A binder at this site has to reconcile two kinds of chemistry. The target, an Hpt domain-containing protein from Rhodoferax, presents helices and a loop where oily side chains lie close to charged, mostly acidic ones. Covering such a surface means displacing water from groups that differ greatly in how well they tolerate its loss.

Target sequence: MASQLSQTGPVILDIDLALSQIGDVDAMNDMIVMLEEALARDVPQVTTMLQSGDFAGANRLLHALKGFVPIFCHESFCDKVVYVEGLSKVAANPDLVAAYAGLRPHLETLLAEVSAYLAANGISA

Starting binder, a nanobody: QVQLVESGGGVVQPGRSLRLSCAASGSIFTVIIEGWYRQAPGKQRELVASIFGPKGRLNYADSVKGRFTISRDNSKNTMYLQMNSLKPEDTAVYYCYAFITSSGGYTLDGLKKYWGQGTQVTVSS

Folding the sequences together gives this model.
């Protein structure tokens, strides 16, 4: 356990993967700004939609997330998103609220990593 | 849904020109980035040129800068690569690619990556 704490670096965000897919560093950075905006907007909105019973809206946002995180993120994180999005395909799935509550801290970690990357590279929205 | 089809490849002598086309068909909402990769036998695929964003910012690999020109005809939903002063080292399969969103704006919502099947360019005397 203690030795695992000494391994540092981006846990979720994978810049090398993103660059290999997009091909152009400046374009990748602009798309990472889009990623920051999408996460900041949608992560809390999914919670709001679930609390208000808007399960179709939550599914729509989770489906969008499932679509774009593989461009930027390690496969293990993408699998977590796929699982939660899958639960959201059934209207009012009783497991969805808890599953999203488990996913949300990882999405917030990703957002923090994205913001740190942009700050380190002098990029602002 | 979206298909990218390259054309215009062929065999030419050094110093000559070719123009590649990449026609997009199907439902297309917003192109975030599009461009050309090439892959020579036994080599890694490399970015050649790209067009990014609503203002059409251009990017070129150093090896083609000044010789190749990328452009887009929005009315035909077609991207072009004008290749002048061709050299034997330009010999490769050229692939067009695009990141296309299903939304009405420059966002990651519904974003997918598309590839063409490739067109051969051979430069030899």
């Amino acid at each position: 356990m203690a030795s695992q704490l000494s391994q540092t670096g981006p846990v979720i965000l994978d810049i090398d993967l993103a660059l290999s897919q997009i091909g152009d560093v400046d374009a990748m950075n602009d798309m990472i700004v889009m990623l920051e905006e999408a996460l900041a907007r949608d992560v809390p909105q999914v919670t709001t939609m679930l609390q208000s019973g808007d399960f179709a809206g939550a599914n729509r946002l989770l489906h969008a997330l499932k679509g774009f995180v593989p461009i930027f993120c390690h496969e293990s994180f993408c699998d977590k998103v796929v699982y939660v999005e899958g639960l959201s395909k059934v209207a009012a799935n009783p497991d969805l609220v808890a599953a999203y509550a488990g996913l949300r801290p990882h999405l917030e970690t990703l957002l923090a990593e994205v913001s740190a990357y942009l700050a380190a590279n002098g990029i602002s929205a | 849904q979206v298909q990218l089809v390259e054309s215009g490849g062929g065999v030419v002598q050094p110093g000559r020109s070719l123009r590649l086309s990449c026609a997009a068909s199907g439902s297309i909402f917003t192109v975030i980035i599009e461009g050309w990769y090439r892959q020579a036998p036994g080599k890694q695929r490399e970015l050649v040129a790209s067009i990014f964003g609503p203002k059409g910012r251009l990017n070129y690999a150093d090896s083609v800068k000044g010789r190749f020109t990328i452009s887009r005809d929005n009315s035909k939903n077609t991207m072009y690569l004008q290749m002048n002063s061709l050299k034997p080292e330009d010999t490769a399969v050229y692939y067009c690619y695009a990141f296309i969103t299903s939304s009405g704006g420059y966002t990651l919502d519904g974003l997918k990556k598309y590839w063409g099947q490739g067109t051969q360019v051979t430069v030899s005397s």

Residues are numbered sequentially along each chain, without an antibody numbering scheme. All structures and binding outcomes here come from computation, not experiment.

## Design 1: F52L

The binder's F52, in CDR2, rests against target A27 and D30. Which is predicted to bind more tightly, the F52L variant or the starting design?

Result: The starting design, by a wide margin. Leucine keeps A27 but loses D30, and binder L108 and K113 lose contacts too. A broad ring probably covers this stretch of helix better than a branched chain.

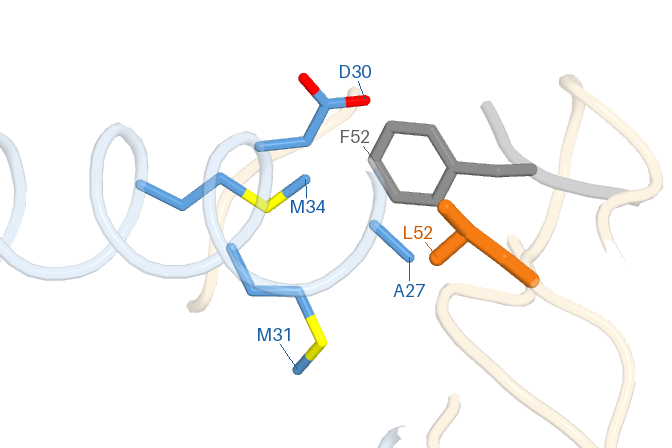
F52L near target A27, D30, M31 and M34, with the old side chain gray, the new one orange and target residues blue. Here and below, any dashes link polar atoms that lie close in one sampled model; only those that persist from model to model count as bonds in the text.

## Design 2: I33Q

In CDR1, I33 only grazes target I22, A27 and M31. How should I33Q rank against the best design so far in predicted binding?

Result: About level, so it is not kept. Glutamine hydrogen-bonds to the backbone of target I22, but binder Y97 loses its own bond to that backbone and Y106 leaves target M34. The gain and losses may cancel.

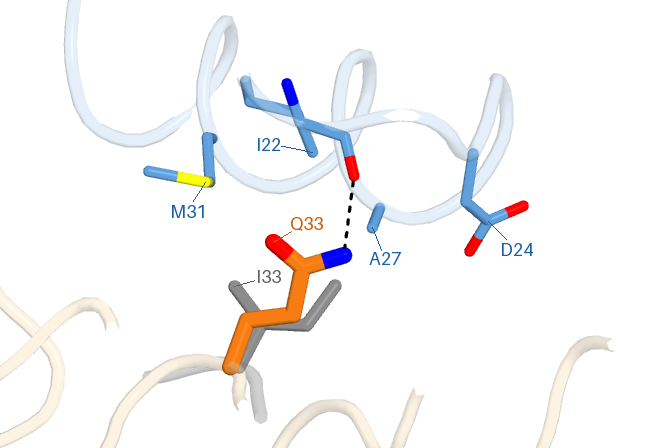
I33Q beside target I22, D24, A27 and M31.

## Design 3: D109N

D109, in CDR3, makes only faint contact with target A64. Would D109N change the predicted binding?

Result: No, essentially not, and aspartate stays. Asparagine grazes A64 just as lightly, while binder Y106 loses target M34. The charge seems to contribute little in this design.

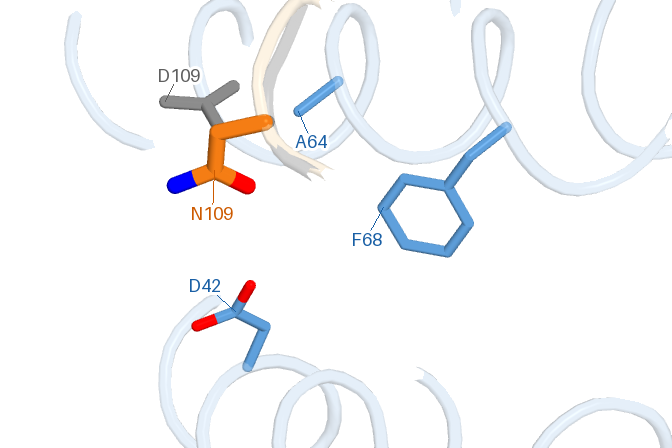
D109N near target D42, A64 and F68.

## Design 4: Y97W

Y97, at the base of CDR3, hydrogen-bonds to the backbone of target I22. Is Y97W expected to give stronger binding, weaker binding or no change?

Result: No real change, so tyrosine stays. Tryptophan only brushes I22, and binder Y106 and L108 lose contact with target M34 and F72, respectively. A new salt bridge from binder K55 to target D30 may compensate.

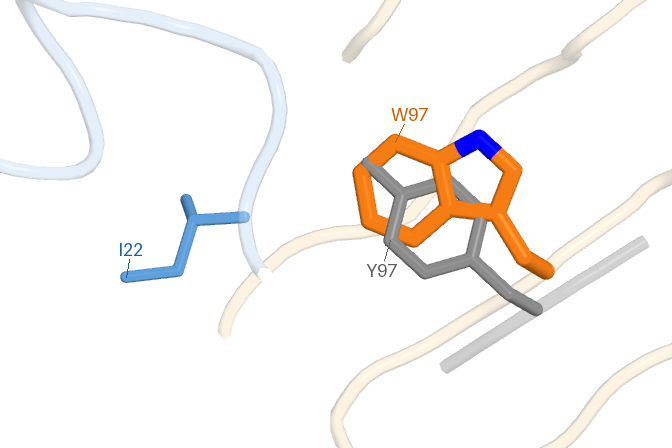
Y97W beside target I22.

## Design 5: I33S and G104P

I33 lightly touches target I22, A27 and M31, while G104 in CDR3 has no steady partner. Would I33S together with G104P hurt the binder's predicted grip?

Result: Yes, severely, and both are discarded. No reliable bound arrangement emerges, so contacts cannot explain the drop. Serine removes bulk and proline restricts the backbone, but neither can be singled out.

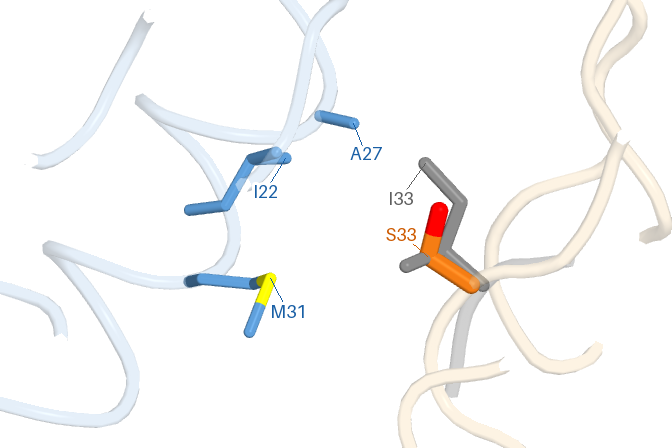
I33S near target I22, A27 and M31, with the variant laid onto the earlier design's pose.

## Design 6: F52Y

F52 lies against target A27 and D30. What verdict does the computation give F52Y?

Result: Favourable; predicted binding goes up, and this becomes the best design so far. Tyrosine keeps both contacts and adds a hydrogen bond to D30, which also gains a salt bridge from binder K55. Binder Y106 loses target M34. The likely advantage is an intact ring with a hydroxyl suited to acidic surroundings.

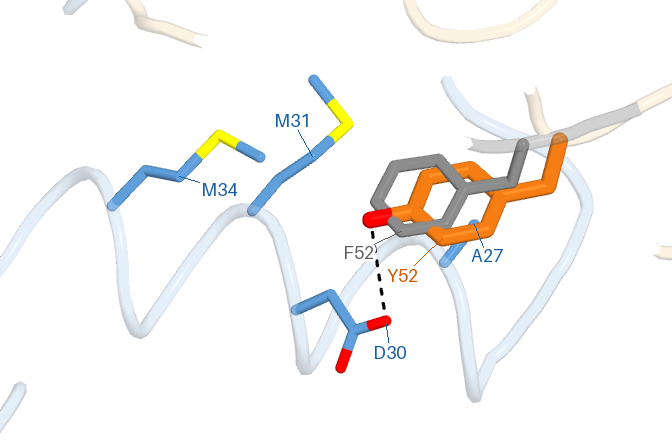
F52Y among target A27, D30, M31 and M34.

## Design 7: L108D

L108, in CDR3, nestles against target M34, L35 and F68. Which is predicted to bind more tightly, the L108D variant or the best design so far?

Result: The best design so far, so leucine stays. The binder shifts, leaving aspartate in faint contact with target R60 and H63, and binder Y52 and K55 lose target D30. A carboxylate is probably too costly to bury in the oily patch that leucine covers.

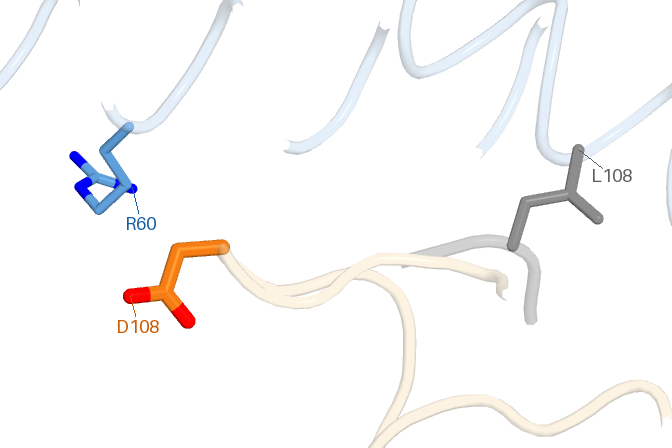
L108D near target R60, with the old binder laid onto the new pose.

## Design 8: S50D and L111V

S50 in CDR2 grazes target D24, and L111 in CDR3 leans on target I71. Where should S50D with L111V rank in predicted binding?

Result: Above the best design so far, and both edits are carried forward. Valine contacts target F68 as well as I71, perhaps fitting this hydrophobic surface more snugly. Aspartate sits against D24, although like charges ordinarily repel. Because the edits arrive together, neither can take the credit.

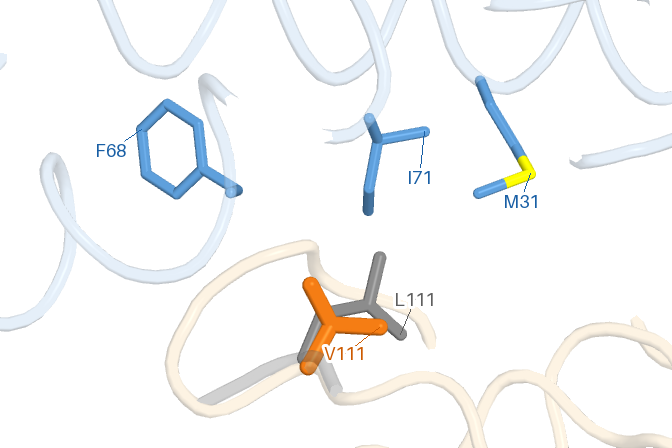
L111V beside target M31, F68 and I71.

## Design 9: L108H and D109L

L108 covers target M34, L35, F68 and F72. D109 now forms a salt bridge with target R41 and lies near the like-charged D42. Would L108H with D109L alter predicted binding?

Result: Yes, it weakens, and neither edit is kept. The binder shifts, with histidine touching M34 and hydrogen-bonding to target M34, E37 and R41, while L109 merely brushes target R41, L61 and A64. The new bonds apparently cannot replace the lost hydrophobic packing and salt bridge, though each edit's share is unknown.

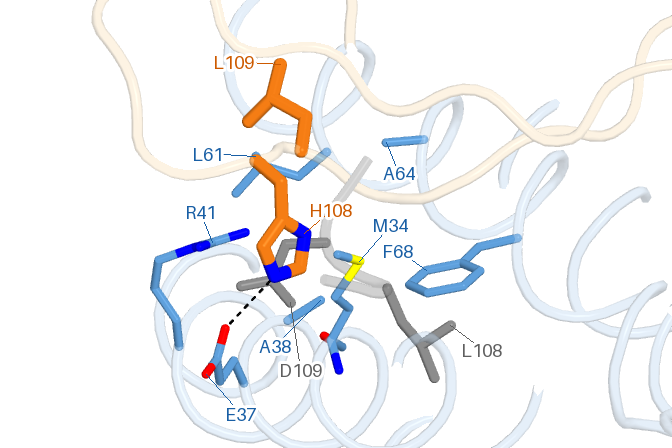
L108H and D109L near target M34, E37, R41 and F68, with the old binder laid onto the new pose.

## Design 10: I33Q

In the binder that now carries Y52, D50 and V111, I33 grazes target I22, D24 and A27. Is I33Q expected here to bring stronger binding, weaker binding or no change?

Result: Stronger binding, and it joins the best design so far. Glutamine hydrogen-bonds to the I22 backbone and lies against A27. Binder I32 and Y106 gain target M34, and Y52 gains target D26, while Y37, K55 and V111 each give up a contact. The same edit is neutral in design 2, so its value seems to depend on the surrounding residues.

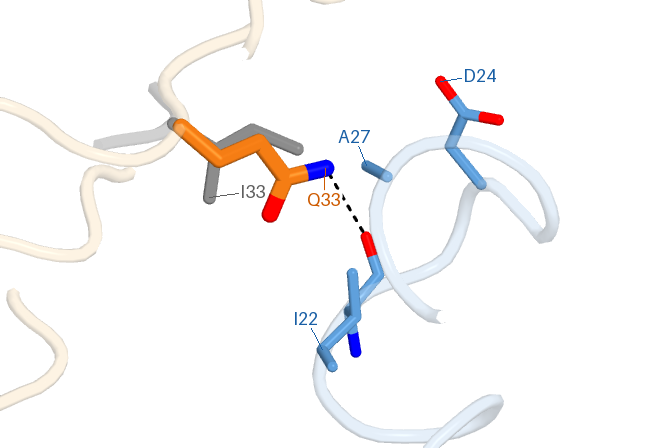
I33Q beside target I22, D24 and A27.

## Design 11: L108E

L108 sits against target M34, L35, F68 and F72. Would L108E hurt the predicted grip?

Result: Yes, greatly, so leucine remains. The modelling finds no dependable placement for the binder. As with aspartate, the likely problem is a charge facing a hydrophobic patch, which glutamate's extra length does not relieve.

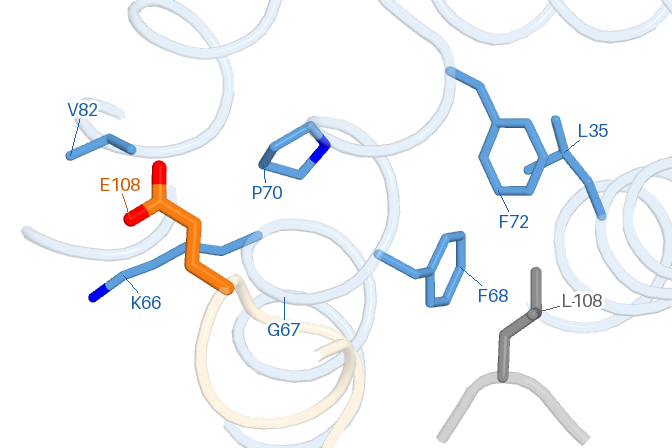
L108E near target L35, G67, F68 and F72, with the variant laid onto the earlier design's pose.

## Design 12: Q33F

Q33 bonds to the backbone of target I22 and touches A27. What is the computed verdict on Q33F?

Result: Unfavourable; predicted binding goes down, and glutamine stays. Phenylalanine presses against target I22, D24 and A27 but cannot make the side-chain hydrogen bond. Binder K55 and R57 gain contacts, while I32, L47 and Y52 lose some. Added bulk seems a poor substitute for a polar partner to the backbone.

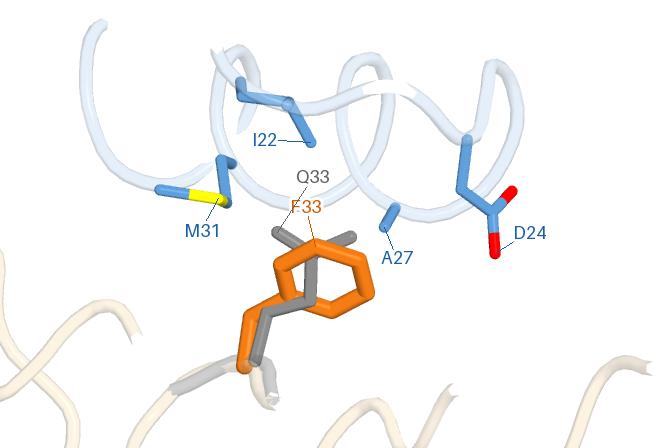
Q33F among target I22, D24, A27 and M31.

## Design 13: V111T

V111 rests on target F68. Which is predicted to bind more tightly, the V111T variant or the best design so far?

Result: The best design so far, by a long way, so valine is retained. No trustworthy pose emerges for the variant. Threonine resembles valine in shape but swaps a methyl for a hydroxyl, which suggests that this position needs to be nonpolar.

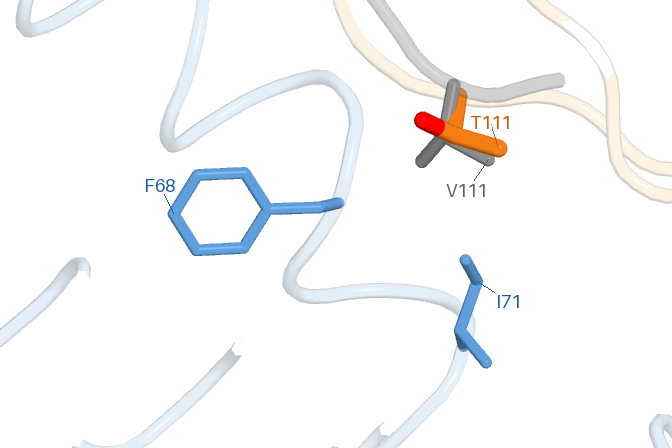
V111T near target F68 and I71, with the variant laid onto the earlier design's pose.

## Design 14: Y52H

Y52 spans target D24, D26, A27 and D30. How should Y52H rank in predicted binding?

Result: Far below the best design so far, so tyrosine stays. Histidine touches D26 and D30 and hydrogen-bonds to the latter, but loses D24 and A27, while binder L47 leaves target G23. Together with the leucine variant, this suggests that a large ring matters more than a bond to D30 alone.

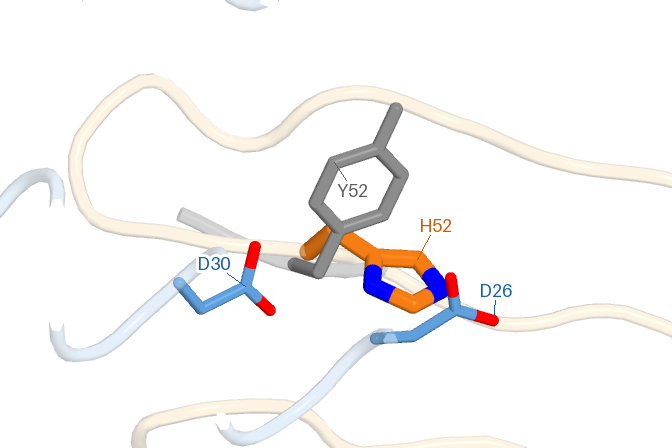
Y52H beside target D26 and D30, with the old binder laid onto the new pose.

## Design 15: Q33V

Q33 reaches the backbone of target I22 and rests on A27. Would Q33V leave predicted binding any different?

Result: Yes, weaker, and it is not kept. Valine only skims target A27 and M31. It probably lacks both the reach and the polar group needed to engage the I22 backbone.

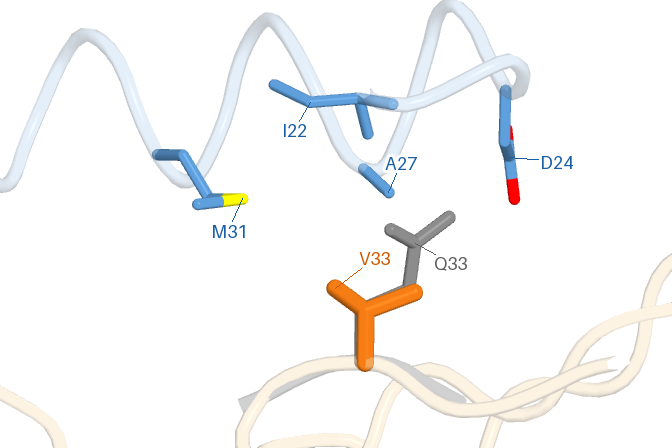
Q33V near target I22, D24, A27 and M31.

## What the target wants

The best design overall is design 10, carrying I33Q, S50D, F52Y and L111V. It is predicted to bind far better than the start, with a confidently modelled interface.

Final binder sequence: QVQLVESGGGVVQPGRSLRLSCAASGSIFTVIQEGWYRQAPGKQRELVADIYGPKGRLNYADSVKGRFTISRDNSKNTMYLQMNSLKPEDTAVYYCYAFITSSGGYTLDGVKKYWGQGTQVTVSS

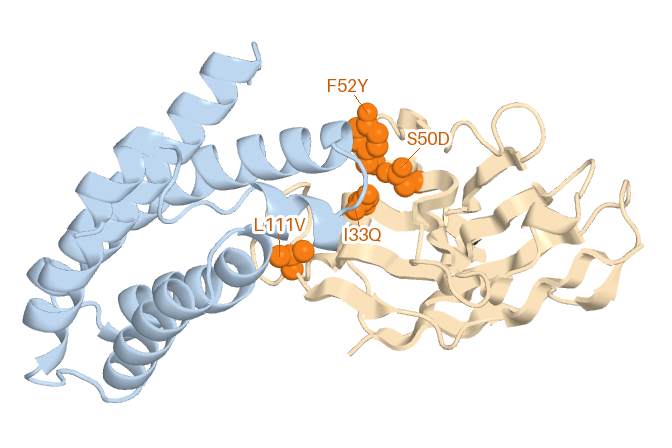
The final complex, with the target pale blue, the binder pale orange and side chains that differ from the start as orange spheres.

The predictions favour nonpolar side chains against the target's hydrophobic face: binder L108 on M34, L35, F68 and F72, and V111 on F68. Binder I32, F99 and Y106 extend this cover across target I22, M31, M34 and I71, though they are never varied.

At the acidic edge, they favour a large aromatic ring at binder position 52, with tyrosine the best of those tried. At position 33 they favour glutamine bonding to the target's I22 backbone, once the other retained edits are present. Binder D50 beside target D24 and the salt bridge from binder D109 to target R41 belong to the final interface, but their separate value is unestablished.

The predictions argue against acidic residues at binder position 108, a hydroxyl at 111, smaller side chains at 52, and replacing Q33 with a hydrophobic residue. They favour polar bonds that add to the packing over those gained at its expense.